# Tuning a helical minibinder against a grass DUF7086 domain

The site on this DUF7086 domain-containing protein from the grasses (Poaceae) posed a mixed chemical problem. It combined greasy side chains, aromatic rings, exposed backbone and charged groups, so a binder had to bury hydrophobic surface without stranding the polar atoms nearby.

Target sequence: MEGKAPRGRDGDDDQDPLALTLGSIYAAADAAPASPPPPPSPPPRAAPRSVRRRLNNGSAARRPCGKPRDADAAVDAGVQRPPFPWATERPAQHDTLEGLLRRGVTSVEGQARCKRCSDRKTIEYDLEPKFRALRDYVVANRHAMNDRAPDVWMYPALPDCDKCGNKGAMWPEIAAEKREINWLFLLLGQMLGCCTLEQLKYFCKKTGRHRTGAKNRVLYYAYIEMCNQLEPLD

The starting design was a minibinder of 76 residues with three helices: QSAIEILLKLARALMSPRQQRQFIRLIRRYIEENDGDLDPEQLLFLFNWFLQNQEENEEDEEDDDWDDDDDDDDDQ

This is the structural model for those sequences.
């Protein structure tokens, strides 16, 4: 008689896959991941791309004017000034990648705060390489997403805190005013999932995209729309 | 019982079996990305983050949008 009848030789054909225990979270598993992997997006280096624009030496006595100029002084006709150099006067609308590069926008920055020690840092992304990596991933994988964000978009990998060393602790600062949200920065860091459903619905409404349903569906359309603004996926 | 084990027991009480499998995958990914390290504060953060997302995922069907009052482009 073969010993194939339920001899538990696996040792874990009981409730291990369903049990949330120390054993299961550290298992050297083989638990089959369902999601495709995200693009290989290492955390950005914050310093050398444009940090010299704001503070030369931390205290920044020379240029403490603070806020970047939201707009050139020539804006008129009742339009609102863009909140960032990479945004437009229309909420949640951005220039194409080519247009941004032609204007000399080669990096995008935003703020993050450590959820443990509250240290605040400017994070800076190289616009084109970060976007190209994301776009290539979307083109290769969107057919399998079924219009729902994969887990790596729903739960972004966040940068480590350099001050306290806490891993994955640098949460992006998302403006309370939805028109001030730094959408392109969140896209390039693949951190749009840090937004609430309400914030994502605002984005989809302002861009004319699907804005109903569960967070993973709305998040998917926010990613697709941001990519299409920069360079059409089709 | 360690703080981690207490949190895992609480999660088992609050999550469906499907949610528990998803949460296990999230924790394993986090541990791998952090060189095998997981302290109780990090687990508590993941726990609360996961529950909030699960609540926001419960609305699979359409709802109207309520944030029109947050901007000035209501052109009614």
């Amino acid at each position: 008689m073969e010993g194939k009848a339920p001899r538990g030789r696996d040792g874990d054909d009981d409730q291990d896959p369903l049990a949330l225990t120390l054993g299961s979270i550290y298992a050297a598993a083989d638990a089959a991941p369902a999601s495709p992997p995200p693009p290989p997006s290492p955390p950005p280096r914050a310093a050398p791309r444009s940090v010299r624009r704001r503070l030369n030496n931390g205290s920044a006595a020379r240029r403490p004017c603070g806020k970047p100029r939201d707009a050139d002084a020539a804006v008129d006709a009742g339009v609102q000034r863009p909140p960032f150099p990479w945004a437009t006067e229309r909420p949640a609308q951005h220039d194409t990648l080519e247009g941004l590069l032609r204007r000399g926008v080669t990096s995008v920055e935003g703020q993050a705060r450590c959820k443990r020690c509250s240290d605040r840092k400017t994070i800076e992304y190289d616009l084109e390489p970060k976007f190209r990596a994301l776009r290539d991933y979307v083109v290769a994988n969107r057919h399998a997403m079924n219009d729902r964000a994969p887990d790596v978009w729903m739960y972004p990998a966040l940068p480590d805190c350099d001050k306290c060393g806490n891993k994955g602790a640098m949460w992006p600062e998302i403006a309370a005013e939805k028109r001030e949200i730094n959408w392109l920065f969140l896209l390039l860091g693949q951190m749009l999932g840090c937004c609430t459903l309400e914030q994502l619905k605002y984005f989809c409404k302002k861009t004319g995209r699907h804005r109903t349903g569960a967070k993973n569906r709305v998040l998917y359309y926010a990613y697709i729309e941001m990519c299409n603004q920069l360079e059409p996926l089709d | 019982q360690s703080a981690i084990e207490i949190l895992l027991k609480l999660a088992r009480a609050l999550m469906s079996p499907r949610q528990q499998r998803q949460f296990i995958r999230l924790i394993r990914r986090y541990i791998e990305e952090n060189d095998g390290d997981l302290d109780p504060e990090q687990l508590l953060f993941l726990f609360n983050w996961f529950l909030q997302n699960q609540e926001e995922n419960e609305e699979d069907e359409e709802d109207d949008d309520w944030d029109d009052d947050d901007d000035d482009d209501d052109d009614q």

Every structure here was computed, as was every verdict on whether a mutation helped, hurt or preserved binding; nothing was measured. Each step was made on the best design so far and compared with it.

## Step 1: E41D and W49H

Together, E41D and W49H in helix 3 were predicted to improve binding. The shorter D41 kept the salt bridge to target R116. H49 gave up tryptophan's contact with target P156, but stayed against Y155 and W171 and added a hydrogen bond to the G193 backbone. A compact, polar ring may suit this aromatic patch with its exposed backbone, although neither mutation was tested alone. Both were carried forward.

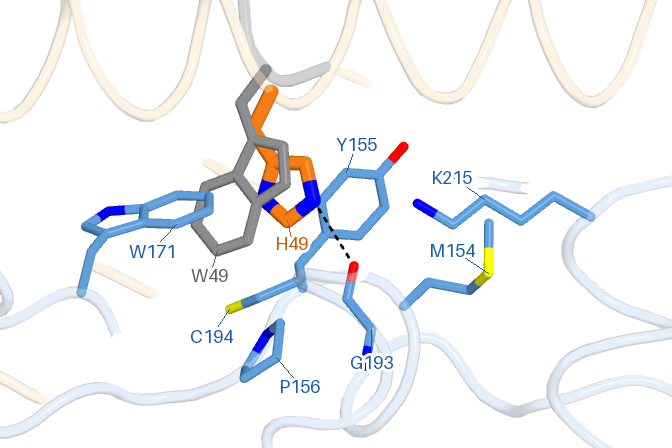
W49H near target Y155, W171 and G193, with the old side chain gray, the new one orange and target residues blue. Dashes in these pictures mark polar contacts in a single prediction; some don't hold up in repeat predictions, and the text doesn't count them.

## Step 2: I24V and L38F

With I24V in helix 2 and L38F in the following loop, predicted affinity fell. V24 still met target L20, and F38 turned a glancing contact with target Y26 into a fuller one. However, binder R28 lost contact with target I25, perhaps a sign that the new shapes fitted this hydrophobic stretch less well. Neither was kept.

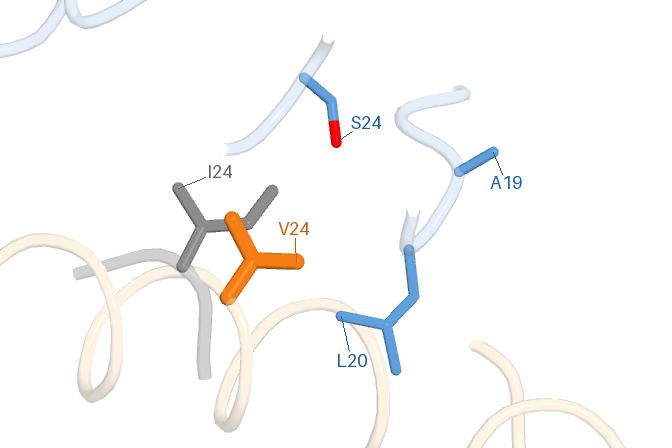
I24V beside target A19, L20 and S24.

## Step 3: I4L, N34D and Q52M

I4L, N34D and Q52M, one in each helix, scored below the best design so far and were dropped. L4 leaned more fully on target L22, D34 lay against target K167 without forming a salt bridge, and M52 grazed target K215 instead of T196. The binder moved, and its Q42 lost a hydrogen bond to the target K167 backbone, which may have contributed.

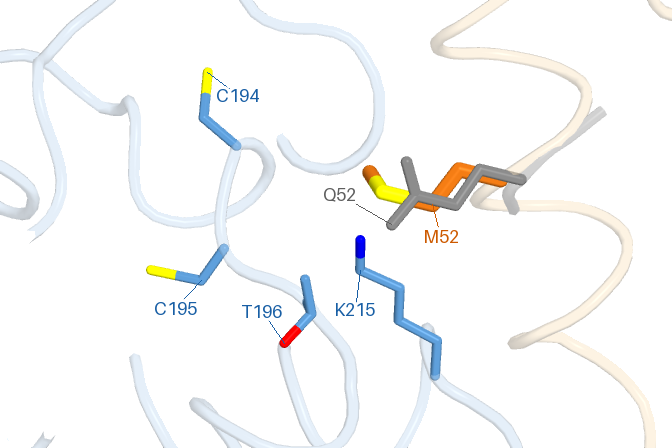
Q52M near target T196 and K215.

## Step 4: P17H, D37E and D71I

P17H in helix 2, D37E in the loop and D71I in helix 3 left predicted binding about the same. H17 and I71 had no lasting partner on the target, while E37 only brushed target K167. Such peripheral positions probably had little to offer, and the mutations were not adopted.

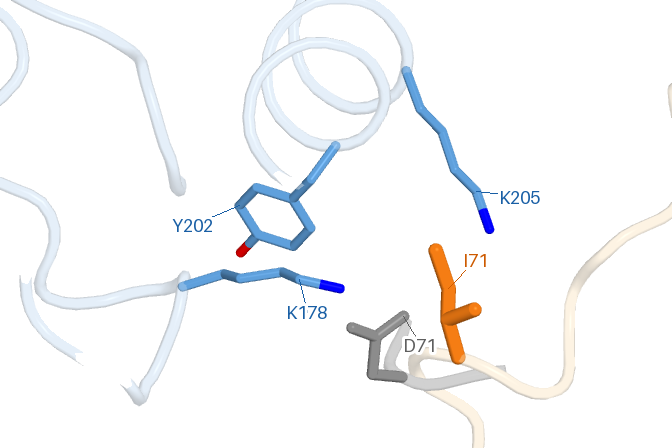
D71I with target K178, Y202 and K205.

## Step 5: R29M, F45I and D60E

Combining R29M in helix 2 with F45I and D60E in helix 3 raised predicted affinity. M29 exchanged arginine's hydrogen bonds to the backbone of target D151 and Y155 for packing against D151 and V152. I45 met target A169 and W171, where phenylalanine had touched K115.

D60 had rested on target A214. The longer E60 contacted target L197, formed a salt bridge with K201 and hydrogen-bonded to the G213 backbone. As the binder resettled, its R25 also paired with target D151. Better hydrophobic fit and a farther-reaching acid were both plausible causes, and all three mutations were carried forward.

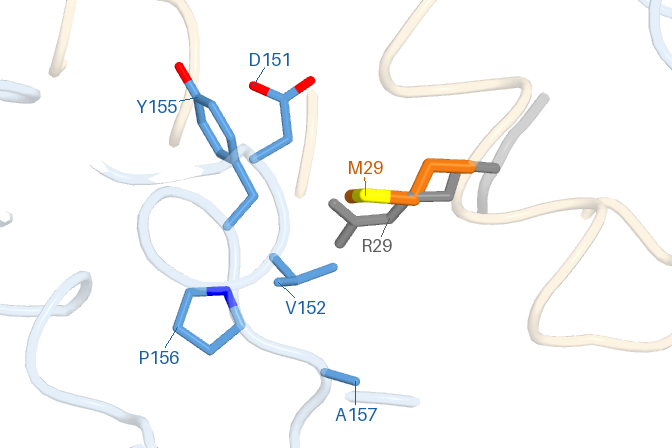
R29M beside target D151, V152 and Y155.

## Step 6: N34H and D70E

The modelled interface deteriorated with N34H in helix 2 and D70E in helix 3. H34 made fuller contact with target K167, while E70, like the aspartate, only skimmed target K205. The binder shifted, gaining backbone hydrogen bonds elsewhere but losing the salt bridge from its R25 to target D151. The exchange was apparently unfavorable, and the pair was discarded.

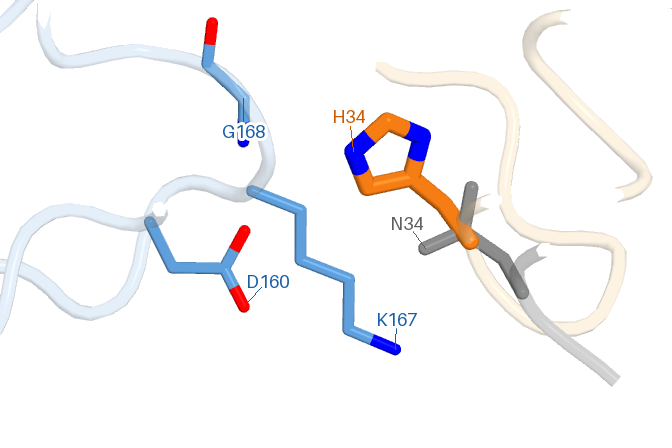
N34H near target D160, K167 and G168.

## Step 7: I27L and Q42S

I27L in helix 2 and Q42S in helix 3 were predicted to impair binding. L27 still touched target I25, and the small S42 traded packing against target K167 for a hydrogen bond to its backbone. With the binder repositioned, its D39 left target K167 and its D41 left target N166. Looser contact with that target loop may explain the decline. Neither mutation was retained.

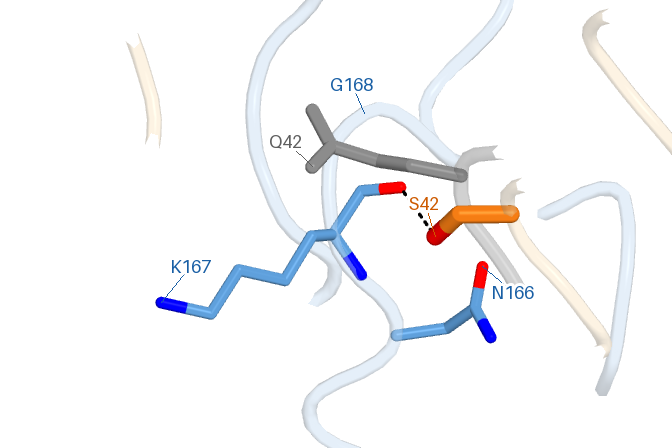
Q42S beside target N166, K167 and G168.

## Step 8: K9M and I24L

Predicted affinity held roughly steady with K9M in helix 1 and I24L in helix 2. Position 9 stayed clear of the target. L24 kept isoleucine's contacts with target A19, L20 and I25 and added S24, though the binder moved and its E60 lost the hydrogen bond to target G213. Leucine seemed an acceptable substitute, but the best design so far stood.

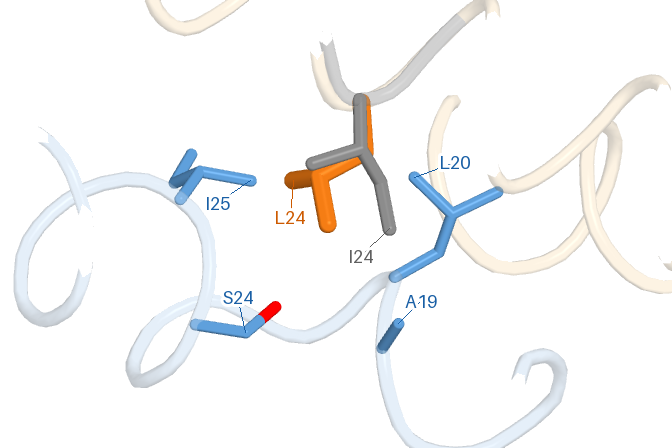
I24L among target A19, L20, S24 and I25.

## Step 9: E33R and N34H

The helix 2 pair E33R and N34H scored level with the best design so far and was not kept. E33 had merely grazed target A157; the longer R33 lay against it and hydrogen-bonded to the backbone of Y155 and P156. H34 again met target K167, and the bridge from binder R25 to target D151 again disappeared in a shifted pose. Gains and losses may have cancelled.

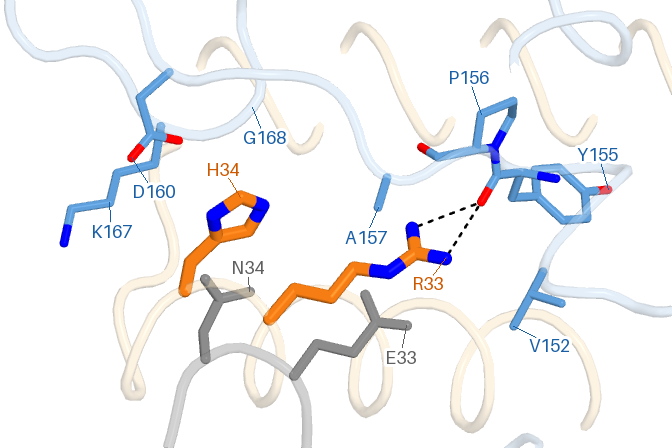
E33R and N34H near target Y155, P156, A157 and K167.

## Step 10: P17I and I27G

P17I and I27G, both in helix 2, made little difference to predicted binding and were set aside. I17 came within glancing range of target D13 and D16. Glycine gave up most of the contact with target I25, but binder R28 and I31 now touched that residue, possibly compensating for the missing side chain.

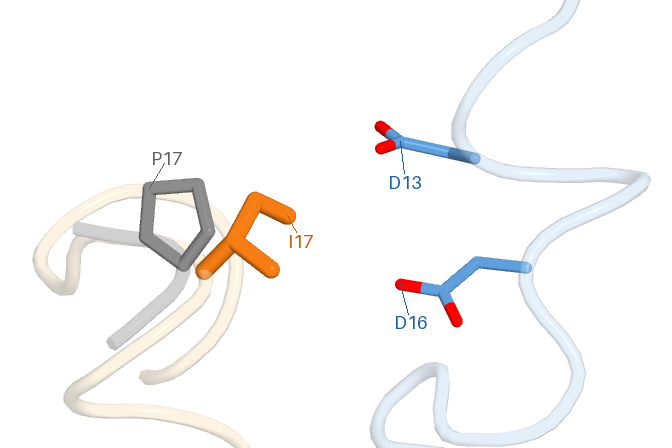
P17I near target D13 and D16.

## Step 11: E56S and D75E

The design with E56S and D75E in helix 3 was expected to be a weaker binder and was dropped. E56 had contacted target T196 and L197, hydrogen-bonded to the L197 backbone and formed a salt bridge with K215. Serine, short and neutral, retained only the packing against L197. The binder moved, and its E60 lost the bridge to target K201 too. Since position 75 stayed off the target, E56S was the likelier cause.

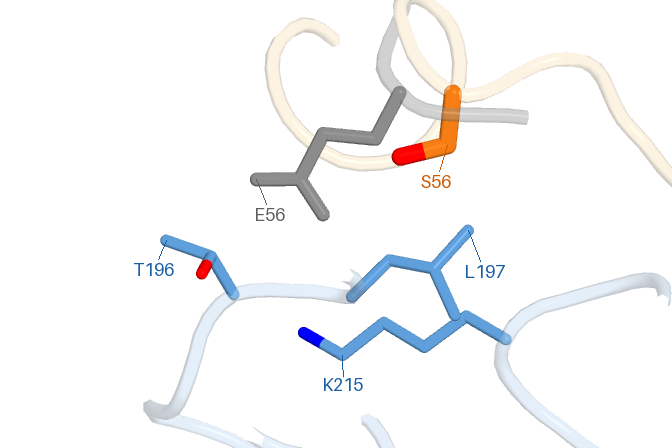
E56S beside target T196, L197 and K215.

## Step 12: R12E and Q54P

Predicted affinity fell sharply with R12E in helix 1 and Q54P in helix 3, and both were rejected. R12 had lain against target L20 and hydrogen-bonded to its backbone, while Q54 had skimmed target Y155. The mutant could not be placed reliably, so its contacts were unknown. Glutamate cannot donate arginine's hydrogen bond and proline disrupts helices, so either might have been responsible.

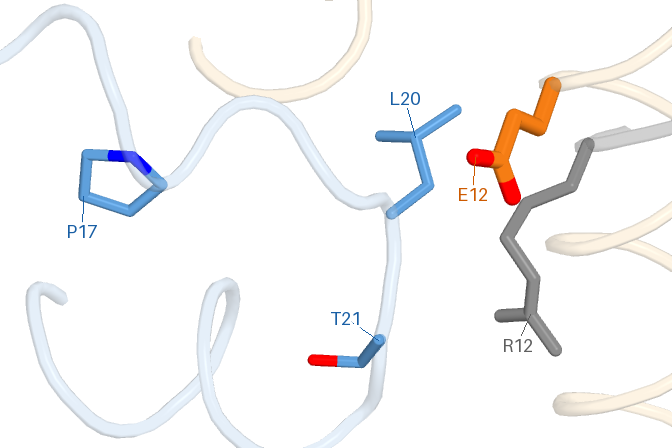
R12E near target P17, L20 and T21.

## Step 13: E32D, L38V and L46A

E32D in helix 2, L38V in the loop and L46A in helix 3 scored far below the best design so far. All three shortened side chains. D32 lost faint contacts with target A32 and P33, and V38 grazed target Y26 but no longer L22. Alanine at 46 could not reach target Y155 as leucine had. That lost hydrophobic cover was a plausible, though unisolated, cause. None was kept.

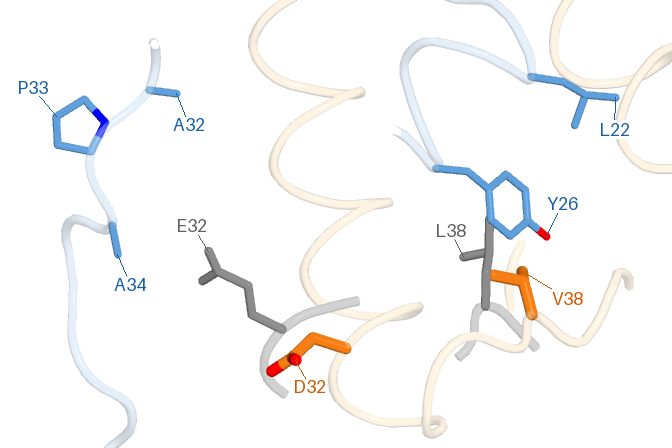
E32D and L38V with target L22, Y26, A32 and P33.

## Step 14: I4T, D37W and D70F

I4T in helix 1, D37W in the loop and D70F in helix 3 lowered predicted affinity and were discarded. T4 still touched target L22, and the large rings of W37 and F70 made fuller contact with target Y26 and K205, respectively. But the binder shifted, and its L8 slid from target L20 and T21 to L18 and A19. Extra peripheral packing apparently could not pay for displacing helix 1.

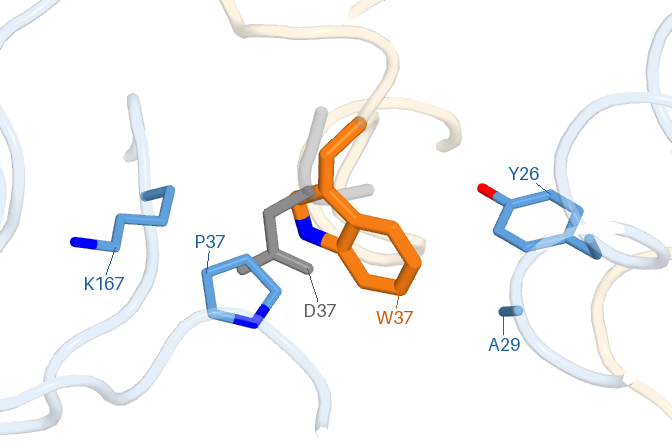
D37W near target Y26, A29 and K167.

## Step 15: I27E, R28F and E60K

I27E and R28F in helix 2, with E60K in helix 3, were predicted to impair binding severely and were not adopted. The charged E27 left target I25. F28 met target Y26, giving up arginine's contact with A28 and hydrogen bond to the S24 backbone. K60 still touched target G213, but replaced the acidic partner of K201 with a like charge. Helix 1 lost contacts too as the binder moved, so several causes were possible.

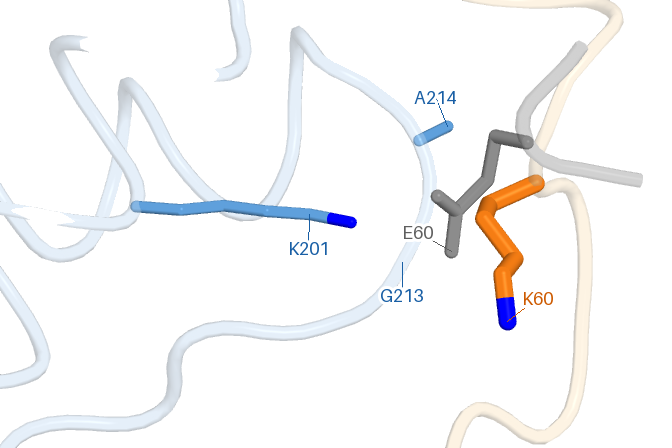
E60K near target K201, G213 and A214, with the old binder laid onto the new pose.

## Step 16: H49Q and D71H

With H49Q and D71H in helix 3, the modelled interface deteriorated greatly, and neither was retained. Q49 still touched target Y155 and W171, but lacked the hydrogen bond to the G193 backbone. The binder shifted, pulling its M29 off target D151 and V152. Position 71 made no lasting contact and had tolerated isoleucine, which pointed to H49Q. Histidine's rigid ring may position a hydrogen-bond donor better than flexible glutamine does.

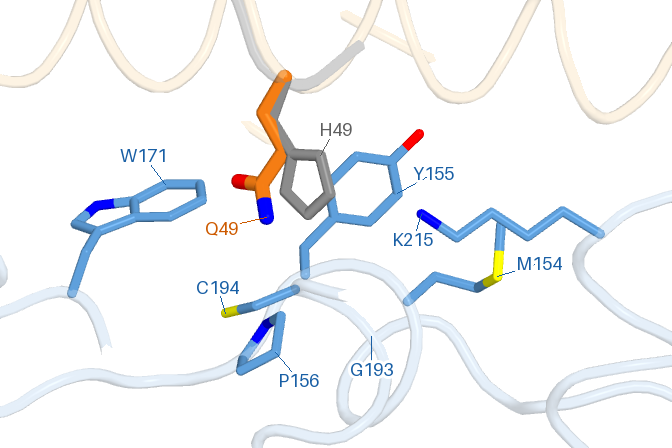
H49Q among target Y155, W171 and G193.

## Step 17: F23L, D39V and E56D

F23L in helix 2, D39V in the loop and E56D in helix 3 scored below the best design so far and were dropped. L23 and V39 preserved contacts with target L20 and K167, respectively. D56 kept the hydrogen bond to target L197 but lost T196 and the K215 salt bridge. Together with the serine variant, this suggested that position 56 needed length as well as charge.

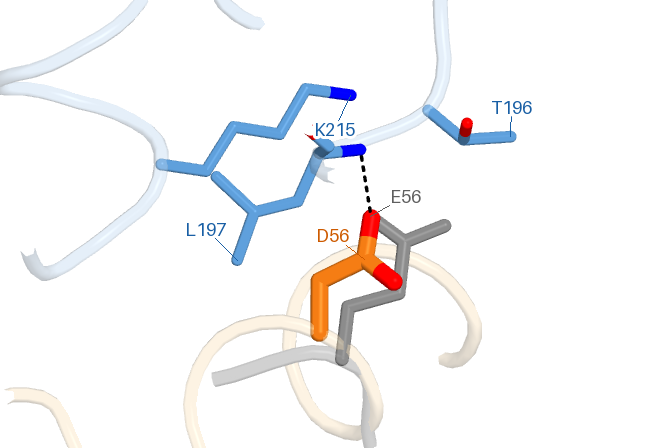
E56D beside target T196, L197 and K215.

## Step 18: I4D, L8K and I31V

I4D and L8K in helix 1, with I31V in helix 2, gave what was expected to be a much weaker binder. D4 hardly reached target L22. L8 had nestled among target L20, T21, L22 and I25, whereas K8 only brushed L18 and A19. V31 met target A29 instead of Y26, and binder R12 let go of target L20. Charges on a greasy face probably dislodged helix 1, and all three mutations were rejected.

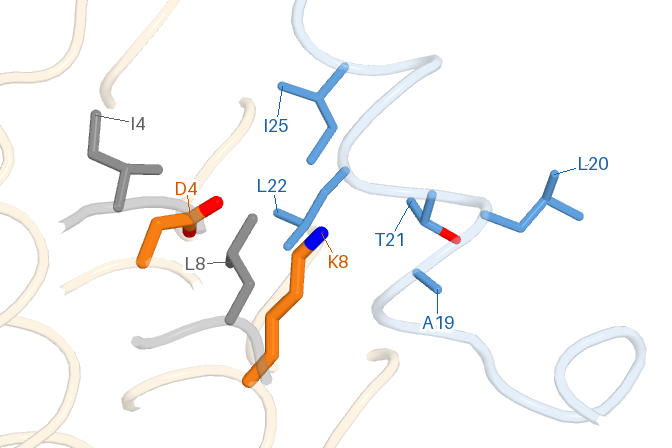
L8K and I4D near target L20, T21, L22 and I25.

## The resulting design

The best design overall came from step 5 and carried R29M, E41D, F45I, W49H and D60E. It was predicted to bind better than the start, with a confidently modelled interface.

Final sequence: QSAIEILLKLARALMSPRQQRQFIRLIRMYIEENDGDLDPDQLLILFNHFLQNQEENEEEEEDDDWDDDDDDDDDQ

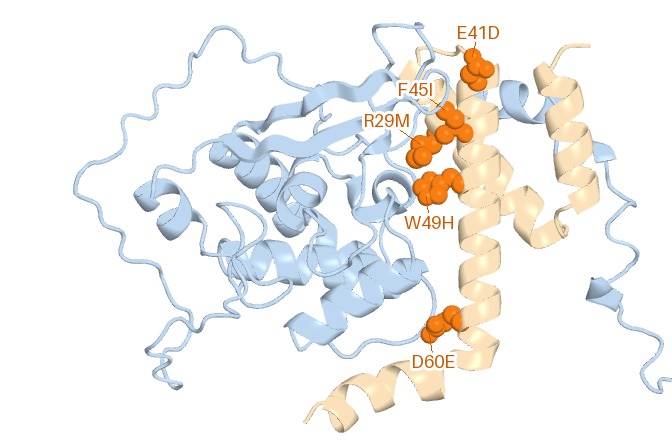
The final complex, with the target pale blue, the binder pale orange and side chains that differ from the start as orange spheres.

## What this target wants from a binder

Because mutations came in groups, these preferences are inferences. Against target L20, L22 and I25, the predictions favor hydrophobic side chains at binder positions 4, 8 and 24, with R12 bonding to the L20 backbone. Around target Y155 and W171, they favor binder I45, L46 and F50, plus a histidine at 49 that reaches the G193 backbone. Nearby, binder M29 covers target V152.

The target's basic residues are best matched in the models by acids of suitable length: binder D41 for R116, E56 for K215 and E60 for K201.

The predictions argue against charges at binder positions 4 and 8, shortening 46 or 56, glutamine at 49, charge reversal at 12 or 60, and proline within helix 3. They show no benefit from adding peripheral contacts at the expense of these central ones.